# Antibody variants against a Blautia anti-sigma factor antagonist

The target is an anti-sigma factor antagonist from Blautia, possibly a single domain of it: MCLSIFKHILSGREKMSLKIEKKNEGTKDTVFLTGRLDTTTASELDTFAEKELINTQELVLDFTGLEYISSAGLRVILKMQKLMNVKGTMKLIHVSDIIQDVFDITGFADILSIE

The starting antibody Fv, with its heavy chain (HC) and light chain (LC) each numbered sequentially: VH: QVQLVQSGAEVKKPGSSVKVSCKASGYRFVLYDTSWVRQAPGQGLEYLGYIWPIIDDINYNEKFKGRVTITADKSTSTAYMELSSLRSEDTAVYYCARMKIKPGDYSGLDVWGQGTMVTVSS VL: DVVMTQSPLSLPVTLGQPASISCRSSQSLLTGNGNNLLNWFQQRPGQSPRRLIYKGSNRDSGVPDRFSGSGSGTDFTLKISRVEAEDVGVYYCMQYKQQPYTFGQGTKLEIK

Predicted complex (target, then binder):
Amino acid sequence: MCLSIFKHILSGREKMSLKIEKKNEGTKDTVFLTGRLDTTTASELDTFAEKELINTQELVLDFTGLEYISSAGLRVILKMQKLMNVKGTMKLIHVSDIIQDVFDITGFADILSIE
Amino acid sequence: QVQLVQSGAEVKKPGSSVKVSCKASGYRFVLYDTSWVRQAPGQGLEYLGYIWPIIDDINYNEKFKGRVTITADKSTSTAYMELSSLRSEDTAVYYCARMKIKPGDYSGLDVWGQGTMVTVSS
Amino acid sequence: DVVMTQSPLSLPVTLGQPASISCRSSQSLLTGNGNNLLNWFQQRPGQSPRRLIYKGSNRDSGVPDRFSGSGSGTDFTLKISRVEAEDVGVYYCMQYKQQPYTFGQGTKLEIK
């Protein structure tokens, strides 16, 4: 239900880039997301997680710079959470009120750890 | 109330197929794994695979590769397991079960269906 | 596949006495955050399995406190401090760290 409304709002925007940065502290990785996590950029995060987070036991996703998230982006976040369930922990920080509302409406707040 | 209700018992001939349903209620079905487990008479438990509908994540136990198909209907909150090319050793009770998923607390198979007896005999 | 080995497979117990069931995994079930991905299930005669213990030692809601789980890594134990008549059934351990999920062979608990 919510994803249909979300897709309608998002379909009218031009595509923008996603910047992914990692800060490593042993088995803890903090990943900073800047820009847009949408249909065209979601695979970049997916690939990044497969290649750069192999040994990660504590994962923090920092949403400070994240302006936009699509249904495709949400699916990658959920996939990452499922992977981290057997490796260690994952949490999301600095989630904007608008993105928090999406997580609440979809029920993803029951699956994700959001600070 | 969280509940998984399965379809009724089936008697099948060798070489045929069976499709068992598992209807979820009391929770948001697409946000959880639904797993399938079987138990031959007097035997232990054997894992078949799962589906996580929200991202169409499906996994099969390699032992059953090519014979098992797991699907879901999001609109009816129902998972299905189909086993083809049935043999007498496929006679078992087939269960569905939910994987409990929480942030930082991955805990398996917290709610089970009542089971569906499938008997394969000539 | 991860092999789960239970002992004993048959456990006759006098009513009111303790019972102990061992489960050993061919691989460590410990995650990087200290969780053991090991569950214990009870299956009473004619019923579906019921989860008793998750993550090695956490008792599910509604499970009597005479049930406890312990152990870490590859060796796990389910204990019943005082067996009651309703405890008759088969007990299974299950690992859920690696697909396919696998169960121990089961331990049949009976009252002597």
């Amino acid at each position: 239900m919510c994803l249909s409304i979300f897709k309608h709002i998002l379909s009218g925007r031009e595509k923008m880039s996603l910047k992914i940065e990692k800060k490593n502290e042993g088995t803890k990785d903090t990943v900073f997301l800047t820009g847009r996590l949408d249909t065209t950029t979601a695979s970049e995060l997916d690939t990044f997680a497969e290649k750069e987070l192999i040994n990660t036991q504590e994962l923090v996703l920092d949403f400070t710079g994240l302006e936009y998230i699509s249904s495709a982006g949400l699916r990658v976040i959920l996939k990452m959470q499922k992977l981290m369930n057997v490796k260690g922990t994952m949490k999301l920080i600095h989630v904007s009120d608008i993105i928090q509302d999406v997580f609440d409406i979809t029920g993803f707040a029951d699956i994700l750890s959001i600070e | 109330q969280v509940q998984l209700v399965q379809s009724g018992a089936e008697v099948k001939k060798p070489g045929s197929s069976v499709k068992v349903s598992c209807k979820a209620s009391g929770y948001r079905f697409v946000l959880y794994d639904t797993s399938w487990v079987r138990q031959a008479p007097g035997q232990g438990l054997e894992y078949l695979g799962y589906i996580w509908p929200i991202i169409d994540d499906i996994n099969y136990n390699e032992k059953f590769k090519g014979r098992v198909t797991i699907t879901a209907d999001k609109s009816t909150s129902t998972a299905y397991m189909e086993l083809s090319s049935l043999r007498s050793e496929d006679t078992a009770v087939y269960y569905c079960a939910r994987m409990k998923i929480k942030p930082g607390d991955y805990s398996g198979l917290d709610v089970w269906g009542q089971g569906t007896m499938v008997t394969v005999s000539s | 596949d991860v092999v789960m080995t239970q002992s004993p497979l048959s456990l006759p117990v006098t009513l009111g006495q303790p019972a102990s069931i061992s489960c050993r995994s061919s691989q460590s079930l410990l995650t990087g955050n200290g969780n053991n991905l090991l569950n214990w299930f009870q299956q009473r005669p004619g019923q579906s399995p019921r989860r008793l213990i998750y993550k090695g030692s956490n008792r599910d809601s509604g499970v009597p406190d005479r049930f406890s789980g312990s152990g870490s890594g590859t060796d796990f134990t389910l204990k019943i401090s005082r067996v009651e008549a309703e405890d008759v059934g088969v007990y299974y351990c299950m690992q859920y760290k690696q697909q396919p999920y696998t169960f121990g062979q089961g331990t049949k608990l009976e009252i002597k």

All structures and effects on binding here are computed predictions, not measurements.

Trial 1. For HC W52->V/LC T31->M, predicted binding to the target is far lower. In the starting design, HC W52 in CDR-H2 rests against target L78, K82 and I111, while LC T31 touches target V86. The variant cannot be placed reliably on the target, so its new contacts are unknown. Valine probably cannot cover the surface that the broad tryptophan ring does, although the methionine may share the blame. The starting design remains the incumbent.

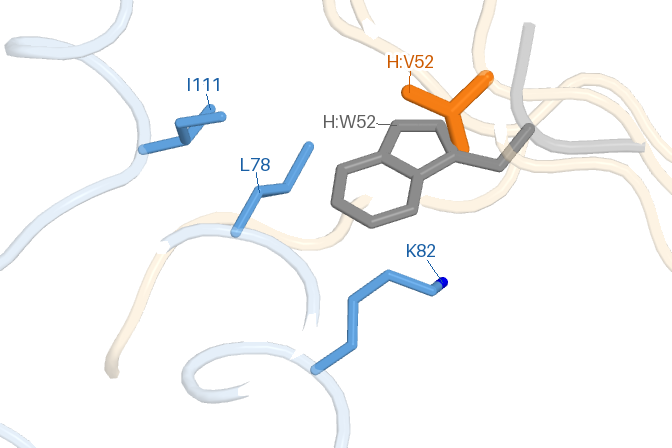
HC W52->V, with the old side chain in gray, the new one in orange, and target L78, K82 and I111 in blue. The close-ups each come from a single predicted structure, whose polar contacts are dashed; the text goes by what most predictions agree on, which may be fewer bonds.

Trial 2. LC K97->F is expected to leave binding about as it is. Both lysine and phenylalanine at this CDR-L3 position only graze target V86. With so little contact, trading a charge for an aromatic ring seems to matter little, and the change is dropped.

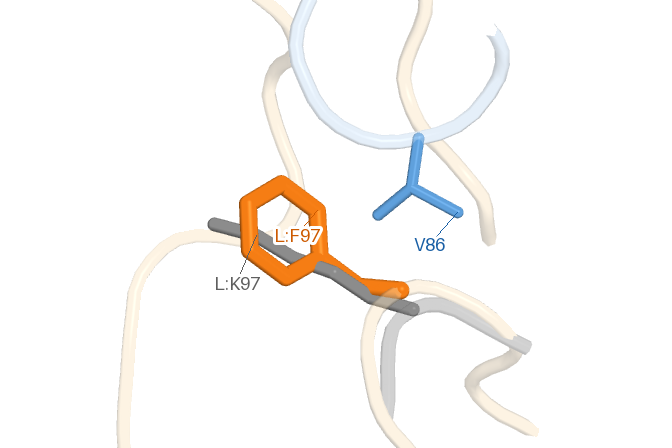
LC K97->F, shown with target V86.

Trial 3. Relative to the incumbent, HC K102->L does not appreciably alter the modelled association. The CDR-H3 lysine brushes target N85, D110 and I111, and leucine brushes only the first two. Elsewhere, LC T31 shifts from target V86 to K87. The lysine has no salt bridge with target D110 to lose, which may explain why its charge is dispensable. The incumbent stays.

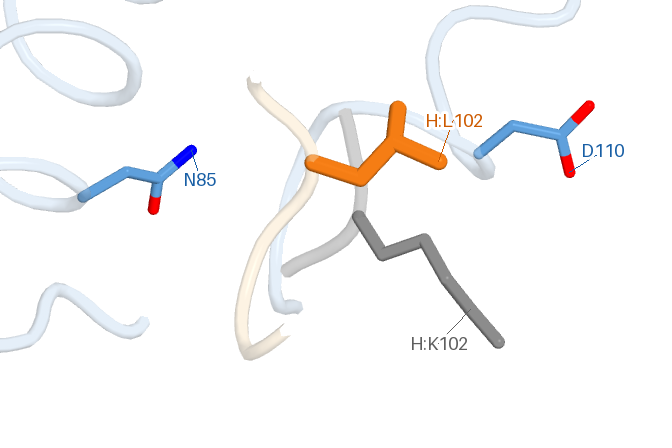
HC K102->L, shown with target N85 and D110.

Trial 4. For this binder, HC I101->T/HC Y106->Q is predicted to be binding-neutral. HC I101 lightly touches target N85 and I111, whereas the threonine makes a backbone hydrogen bond to N85. HC Y106 lies against target N85 and V86; glutamine gives up V86 but keeps N85 and hydrogen-bonds to its backbone. The polar gains may simply offset the lost packing. Neither change is kept.

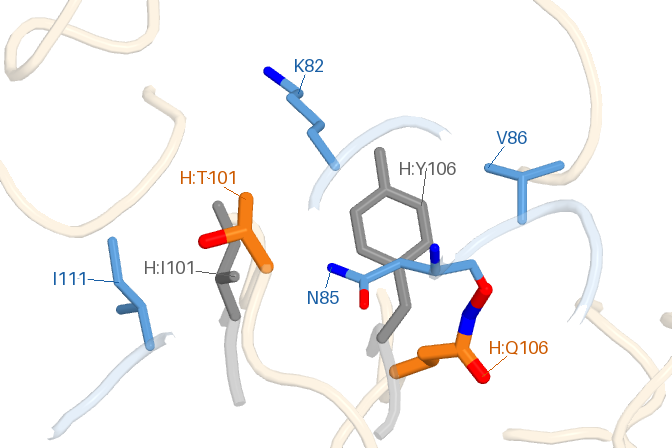
HC I101->T/HC Y106->Q, shown with target K82, N85, V86 and I111.

Trial 5. HC R28->A has essentially no effect on computed binding. The CDR-H1 arginine skims target T106 and G107, and alanine makes no lasting contact. In this design the long, charged side chain appears to contribute little. The incumbent is unchanged.

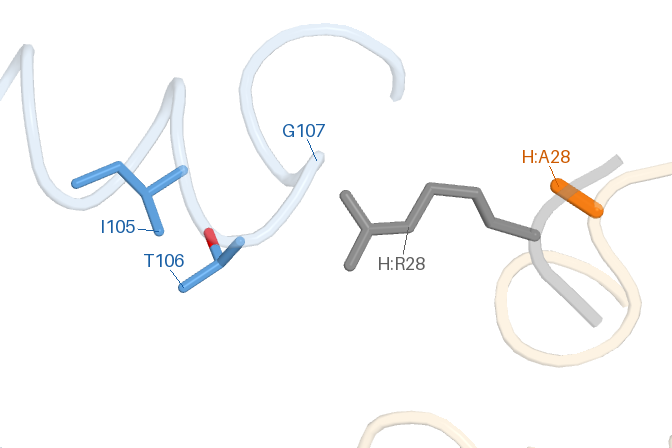
HC R28->A, shown with target I105, T106 and G107.

Trial 6. For HC I54->T/HC G104->N, predicted binding is steady. HC I54 in CDR-H2 sits against the hydrophobic target residues L78 and F108, while the smaller, more polar threonine keeps only F108. HC position 104 has no consistent contact before or after. A salt bridge appears between HC D56 and target R75, perhaps making up for the lost packing. The pair is set aside.

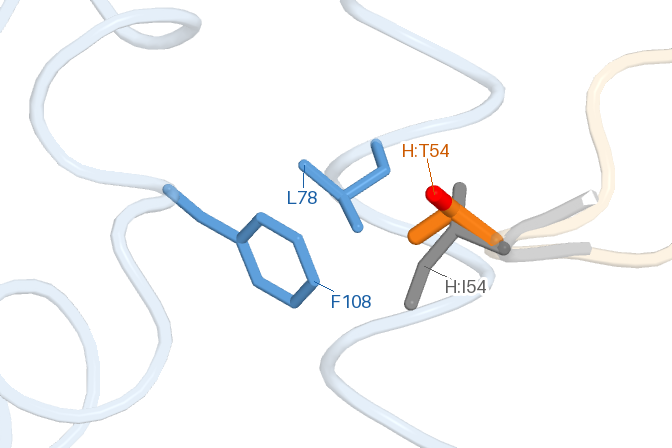
HC I54->T, shown with target L78 and F108.

Trial 7. HC R28->N/HC I54->V is expected to improve binding. Asparagine loses the arginine's faint contact with target T106 and G107. Valine, similar in shape to threonine but nonpolar, retains both target L78 and F108, which suggests that this patch suits a hydrocarbon side chain. Isoleucine reaches both as well, however, so the contacts do not explain the gain, and neither change can be credited alone. This variant becomes the incumbent.

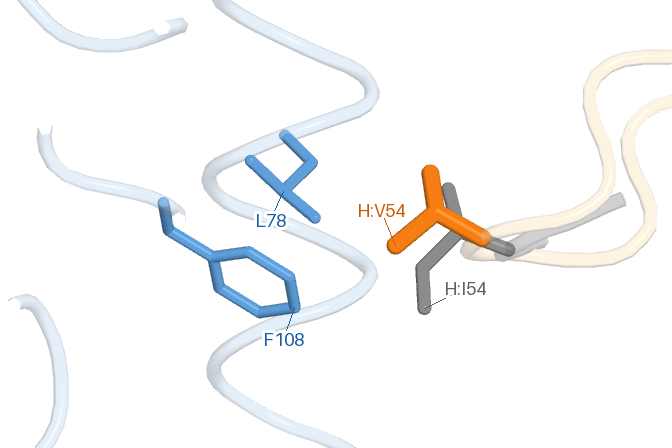
HC I54->V, shown with target L78 and F108.

Trial 8. Relative to the incumbent, HC W52->N/HC Y106->G greatly weakens the modelled association. Where tryptophan spans target L78, K82 and I111, asparagine hardly reaches K82. Glycine loses the tyrosine's hold on target N85 and V86, and HC Y50 also stops packing against target K82. Removing two aromatic rings probably leaves too much of the target's surface uncovered, though their separate costs are unknown. Both changes are discarded.

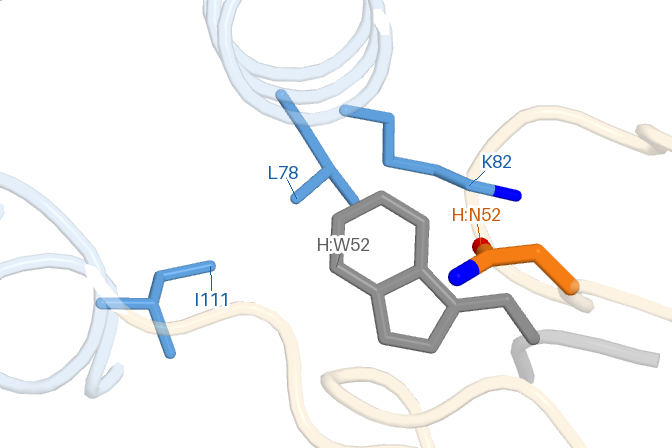
HC W52->N, shown with target L78, K82 and I111.

Trial 9. For this binder, HC V54->I/LC L37->W is computed to be binding-neutral. Isoleucine touches target L78 and F108 just as valine does. In CDR-L1, LC L37 contacts only target V86, whereas tryptophan covers N85 too and hydrogen-bonds to the V86 backbone. LC T31 also gains a hydrogen bond to that backbone, and LC N33 to the backbones of both target residues. Extra hydrogen bonds need not help, possibly because each replaces a bond to water. The incumbent keeps HC V54 and LC L37.

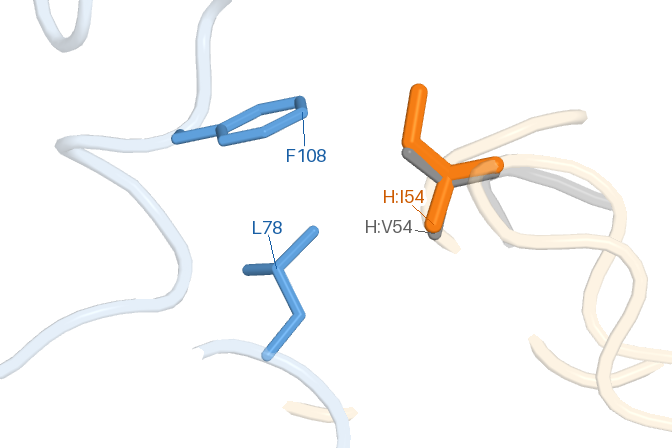
HC V54->I, shown with target L78 and F108.

Trial 10. HC N28->R/HC M99->Q improves predicted binding. Asparagine has no stable partner on the target, but the restored arginine now forms a salt bridge with target D110. Neither methionine nor glutamine at HC position 99, in CDR-H3, holds a contact, and HC Y50 loses a hydrogen bond to target K82. The salt bridge is a tempting explanation, yet arginine appears dispensable in trials 5 and 7, and glutamine could act indirectly through the shape of its loop. Both changes pass into the new incumbent, with the credit unresolved.

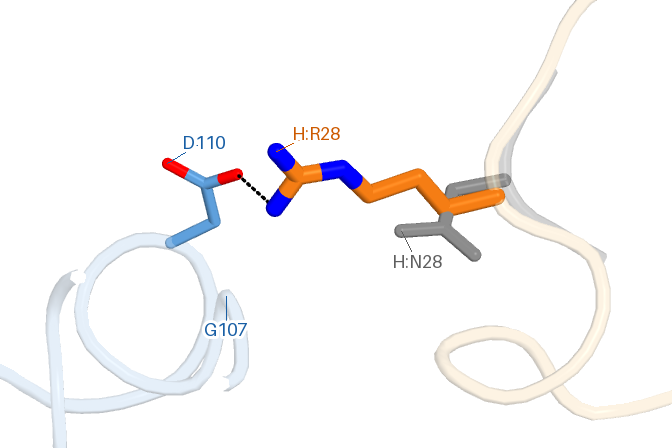
HC N28->R, shown with target G107 and D110.

Trial 11. For HC W52->I, computed binding is far lower. Of the tryptophan's partners, target L78, K82 and I111, isoleucine keeps only K82. The loss spreads: HC D33 gives up its salt bridge with target K82, and HC V54 leaves target L78. HC I101 moves from target K82 to L78 and gains a backbone hydrogen bond to Q81, and HC Y50 hydrogen-bonds to target K82, but these do not compensate. This change isolates HC W52 and suggests that hydrophobicity alone is insufficient there. The large, flat ring probably also keeps neighboring contacts aligned. The incumbent stands.

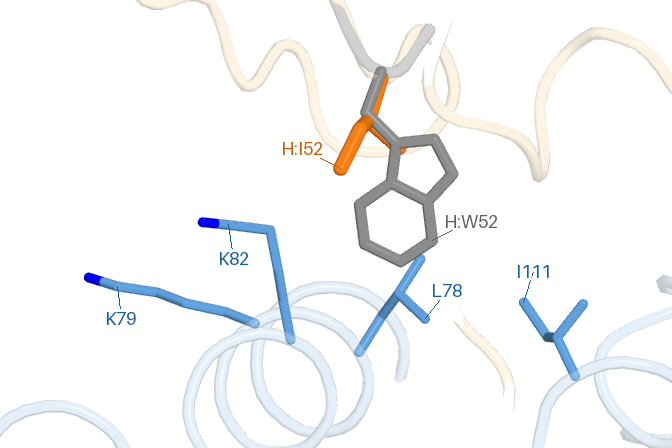
HC W52->I, shown with target L78, K79, K82 and I111.

Trial 12. HC L31->D/HC Y50->A is expected to weaken binding sharply. HC L31 in CDR-H1 nestles against target G107, F108 and I111, while aspartate only grazes I111. Alanine loses the tyrosine's packing against target K82. HC R28 gains a hydrogen bond to the target G107 backbone, but HC V54 parts from target L78, HC I101 loses its backbone bond to target N85, and LC T31 leaves target V86. A charge facing a nonpolar patch and a missing ring beside the lysine are both plausible causes. Neither change is kept.

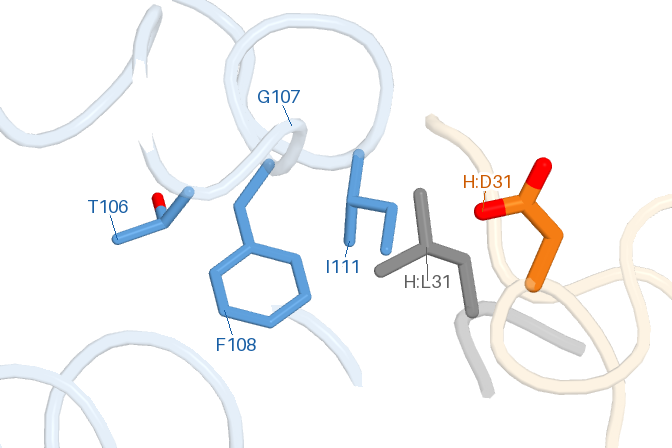
HC L31->D, shown with target T106, G107, F108 and I111.

Trial 13. Relative to the incumbent, HC P103->N strengthens the predicted association. The incumbent's CDR-H3 proline rests only on target Q81. Asparagine lies against target Q81 and S113, hydrogen-bonds to Q81 and the M90 backbone, and pairs its own backbone with that of target I111. Proline has neither a backbone NH nor a polar side chain, so the gain likely comes from supplying these groups where the target can meet them. It comes despite the loss of HC W52 packing against target I111 and of the HC I101 backbone bond to target N85. This variant becomes the incumbent.

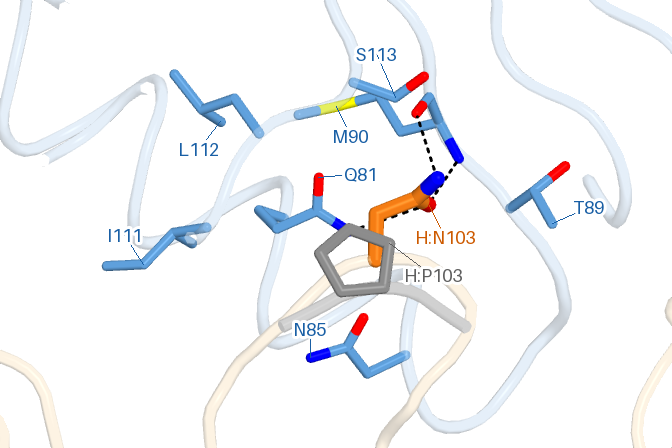
HC P103->N, shown with target residues including Q81, M90, I111 and S113.

Trial 14. For this binder, HC N103->P/LC K97->R hinders modelled binding. Proline touches target Q81 and I111 but loses the asparagine's hydrogen bonds. Arginine, like lysine, scarcely meets target V86. HC W52 regains target I111 and LC N33 bonds to the target G88 backbone, without making up the difference. Read alongside trials 2 and 13, the decline most likely comes from the proline. The incumbent is retained.

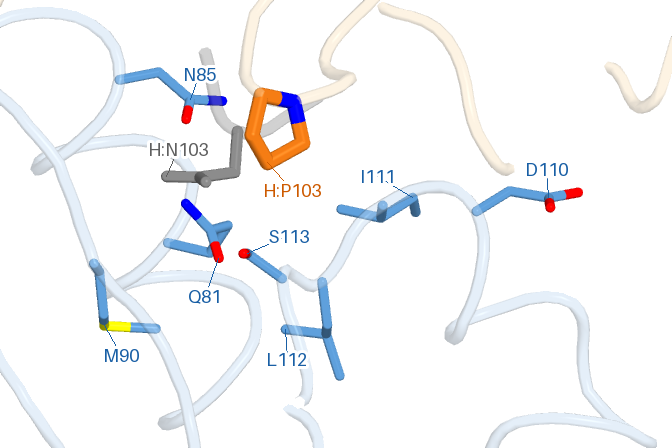
HC N103->P, shown with target residues including Q81, M90, I111 and S113.

Trial 15. HC L31->Q weakens predicted binding. Leucine fits against target G107, F108 and I111, whereas glutamine packs only against I111 and hydrogen-bonds to the G107 backbone. Elsewhere, HC K102 settles against target I111 and LC N33 bonds to the target G88 backbone. Nonpolar coverage of this patch seems to be worth more than the new bonds, a reading that also fits the aspartate in trial 12. The change is dropped.

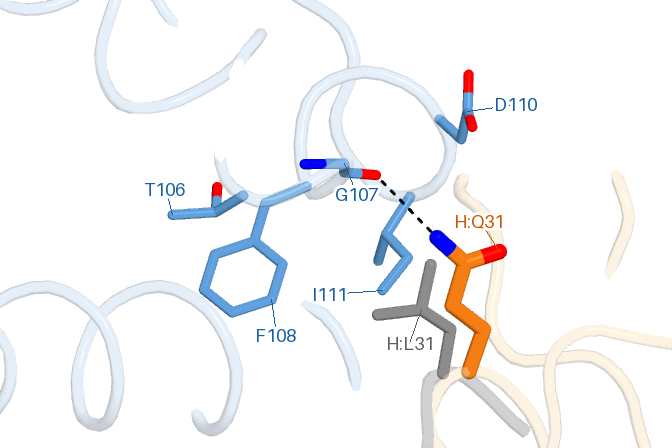
HC L31->Q, shown with target residues including G107, F108 and I111.

The best design overall comes from trial 13. It differs from the start by HC I54->V/HC M99->Q/HC P103->N, since HC position 28 returns to arginine. It is predicted to bind far better than the start, and its interface is modelled with confidence.

Final sequence: VH: QVQLVQSGAEVKKPGSSVKVSCKASGYRFVLYDTSWVRQAPGQGLEYLGYIWPVIDDINYNEKFKGRVTITADKSTSTAYMELSSLRSEDTAVYYCARQKIKNGDYSGLDVWGQGTMVTVSS VL: DVVMTQSPLSLPVTLGQPASISCRSSQSLLTGNGNNLLNWFQQRPGQSPRRLIYKGSNRDSGVPDRFSGSGSGTDFTLKISRVEAEDVGVYYCMQYKQQPYTFGQGTKLEIK

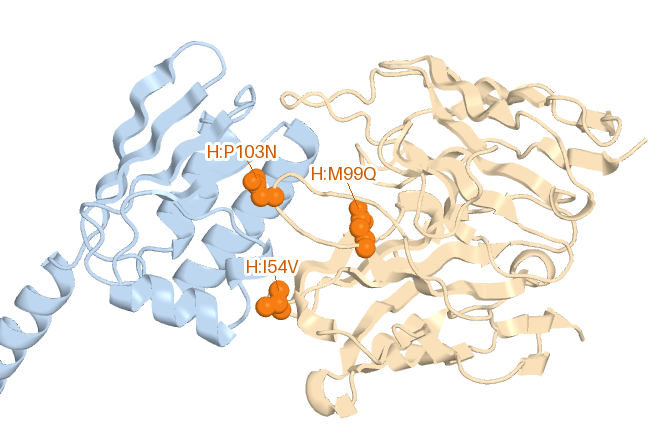
The whole final complex, with the target in pale blue, the binder in pale orange, and side chains that differ from the start as orange spheres.

Against this target, the predictions favor a large aromatic side chain at HC position 52, lying across the helical target residues L78 and K82. In the best model, HC Y50 also flanks that lysine, and the acidic HC D33 and HC D57 pair with its charge. Nonpolar side chains suit the surface nearby: HC L31 covers target G107, F108 and I111, HC V54 meets target L78 and F108, and HC I55 lies along target R75, L78 and K79. HC D33, I55 and D57 are never varied, so their roles rest on modelled contacts alone.

At HC position 103, the predictions favor asparagine, which hydrogen-bonds through both side chain and backbone. HC R28 and HC Q99 are favored as a pair, although the arginine ends up bonded to the target T106 backbone instead of D110. HC Y106 and LC T31, G32, N33 and L37 cover target N85 through T89, where added hydrogen bonds bring no clear predicted benefit. LC position 97 and HC position 102 appear tolerant.

The predictions argue against a smaller side chain at HC position 52, a polar or charged one at HC position 31, and proline at HC position 103. Stripping HC Y50 or HC Y106 down to a tiny residue also looks risky, though that evidence comes only from paired changes.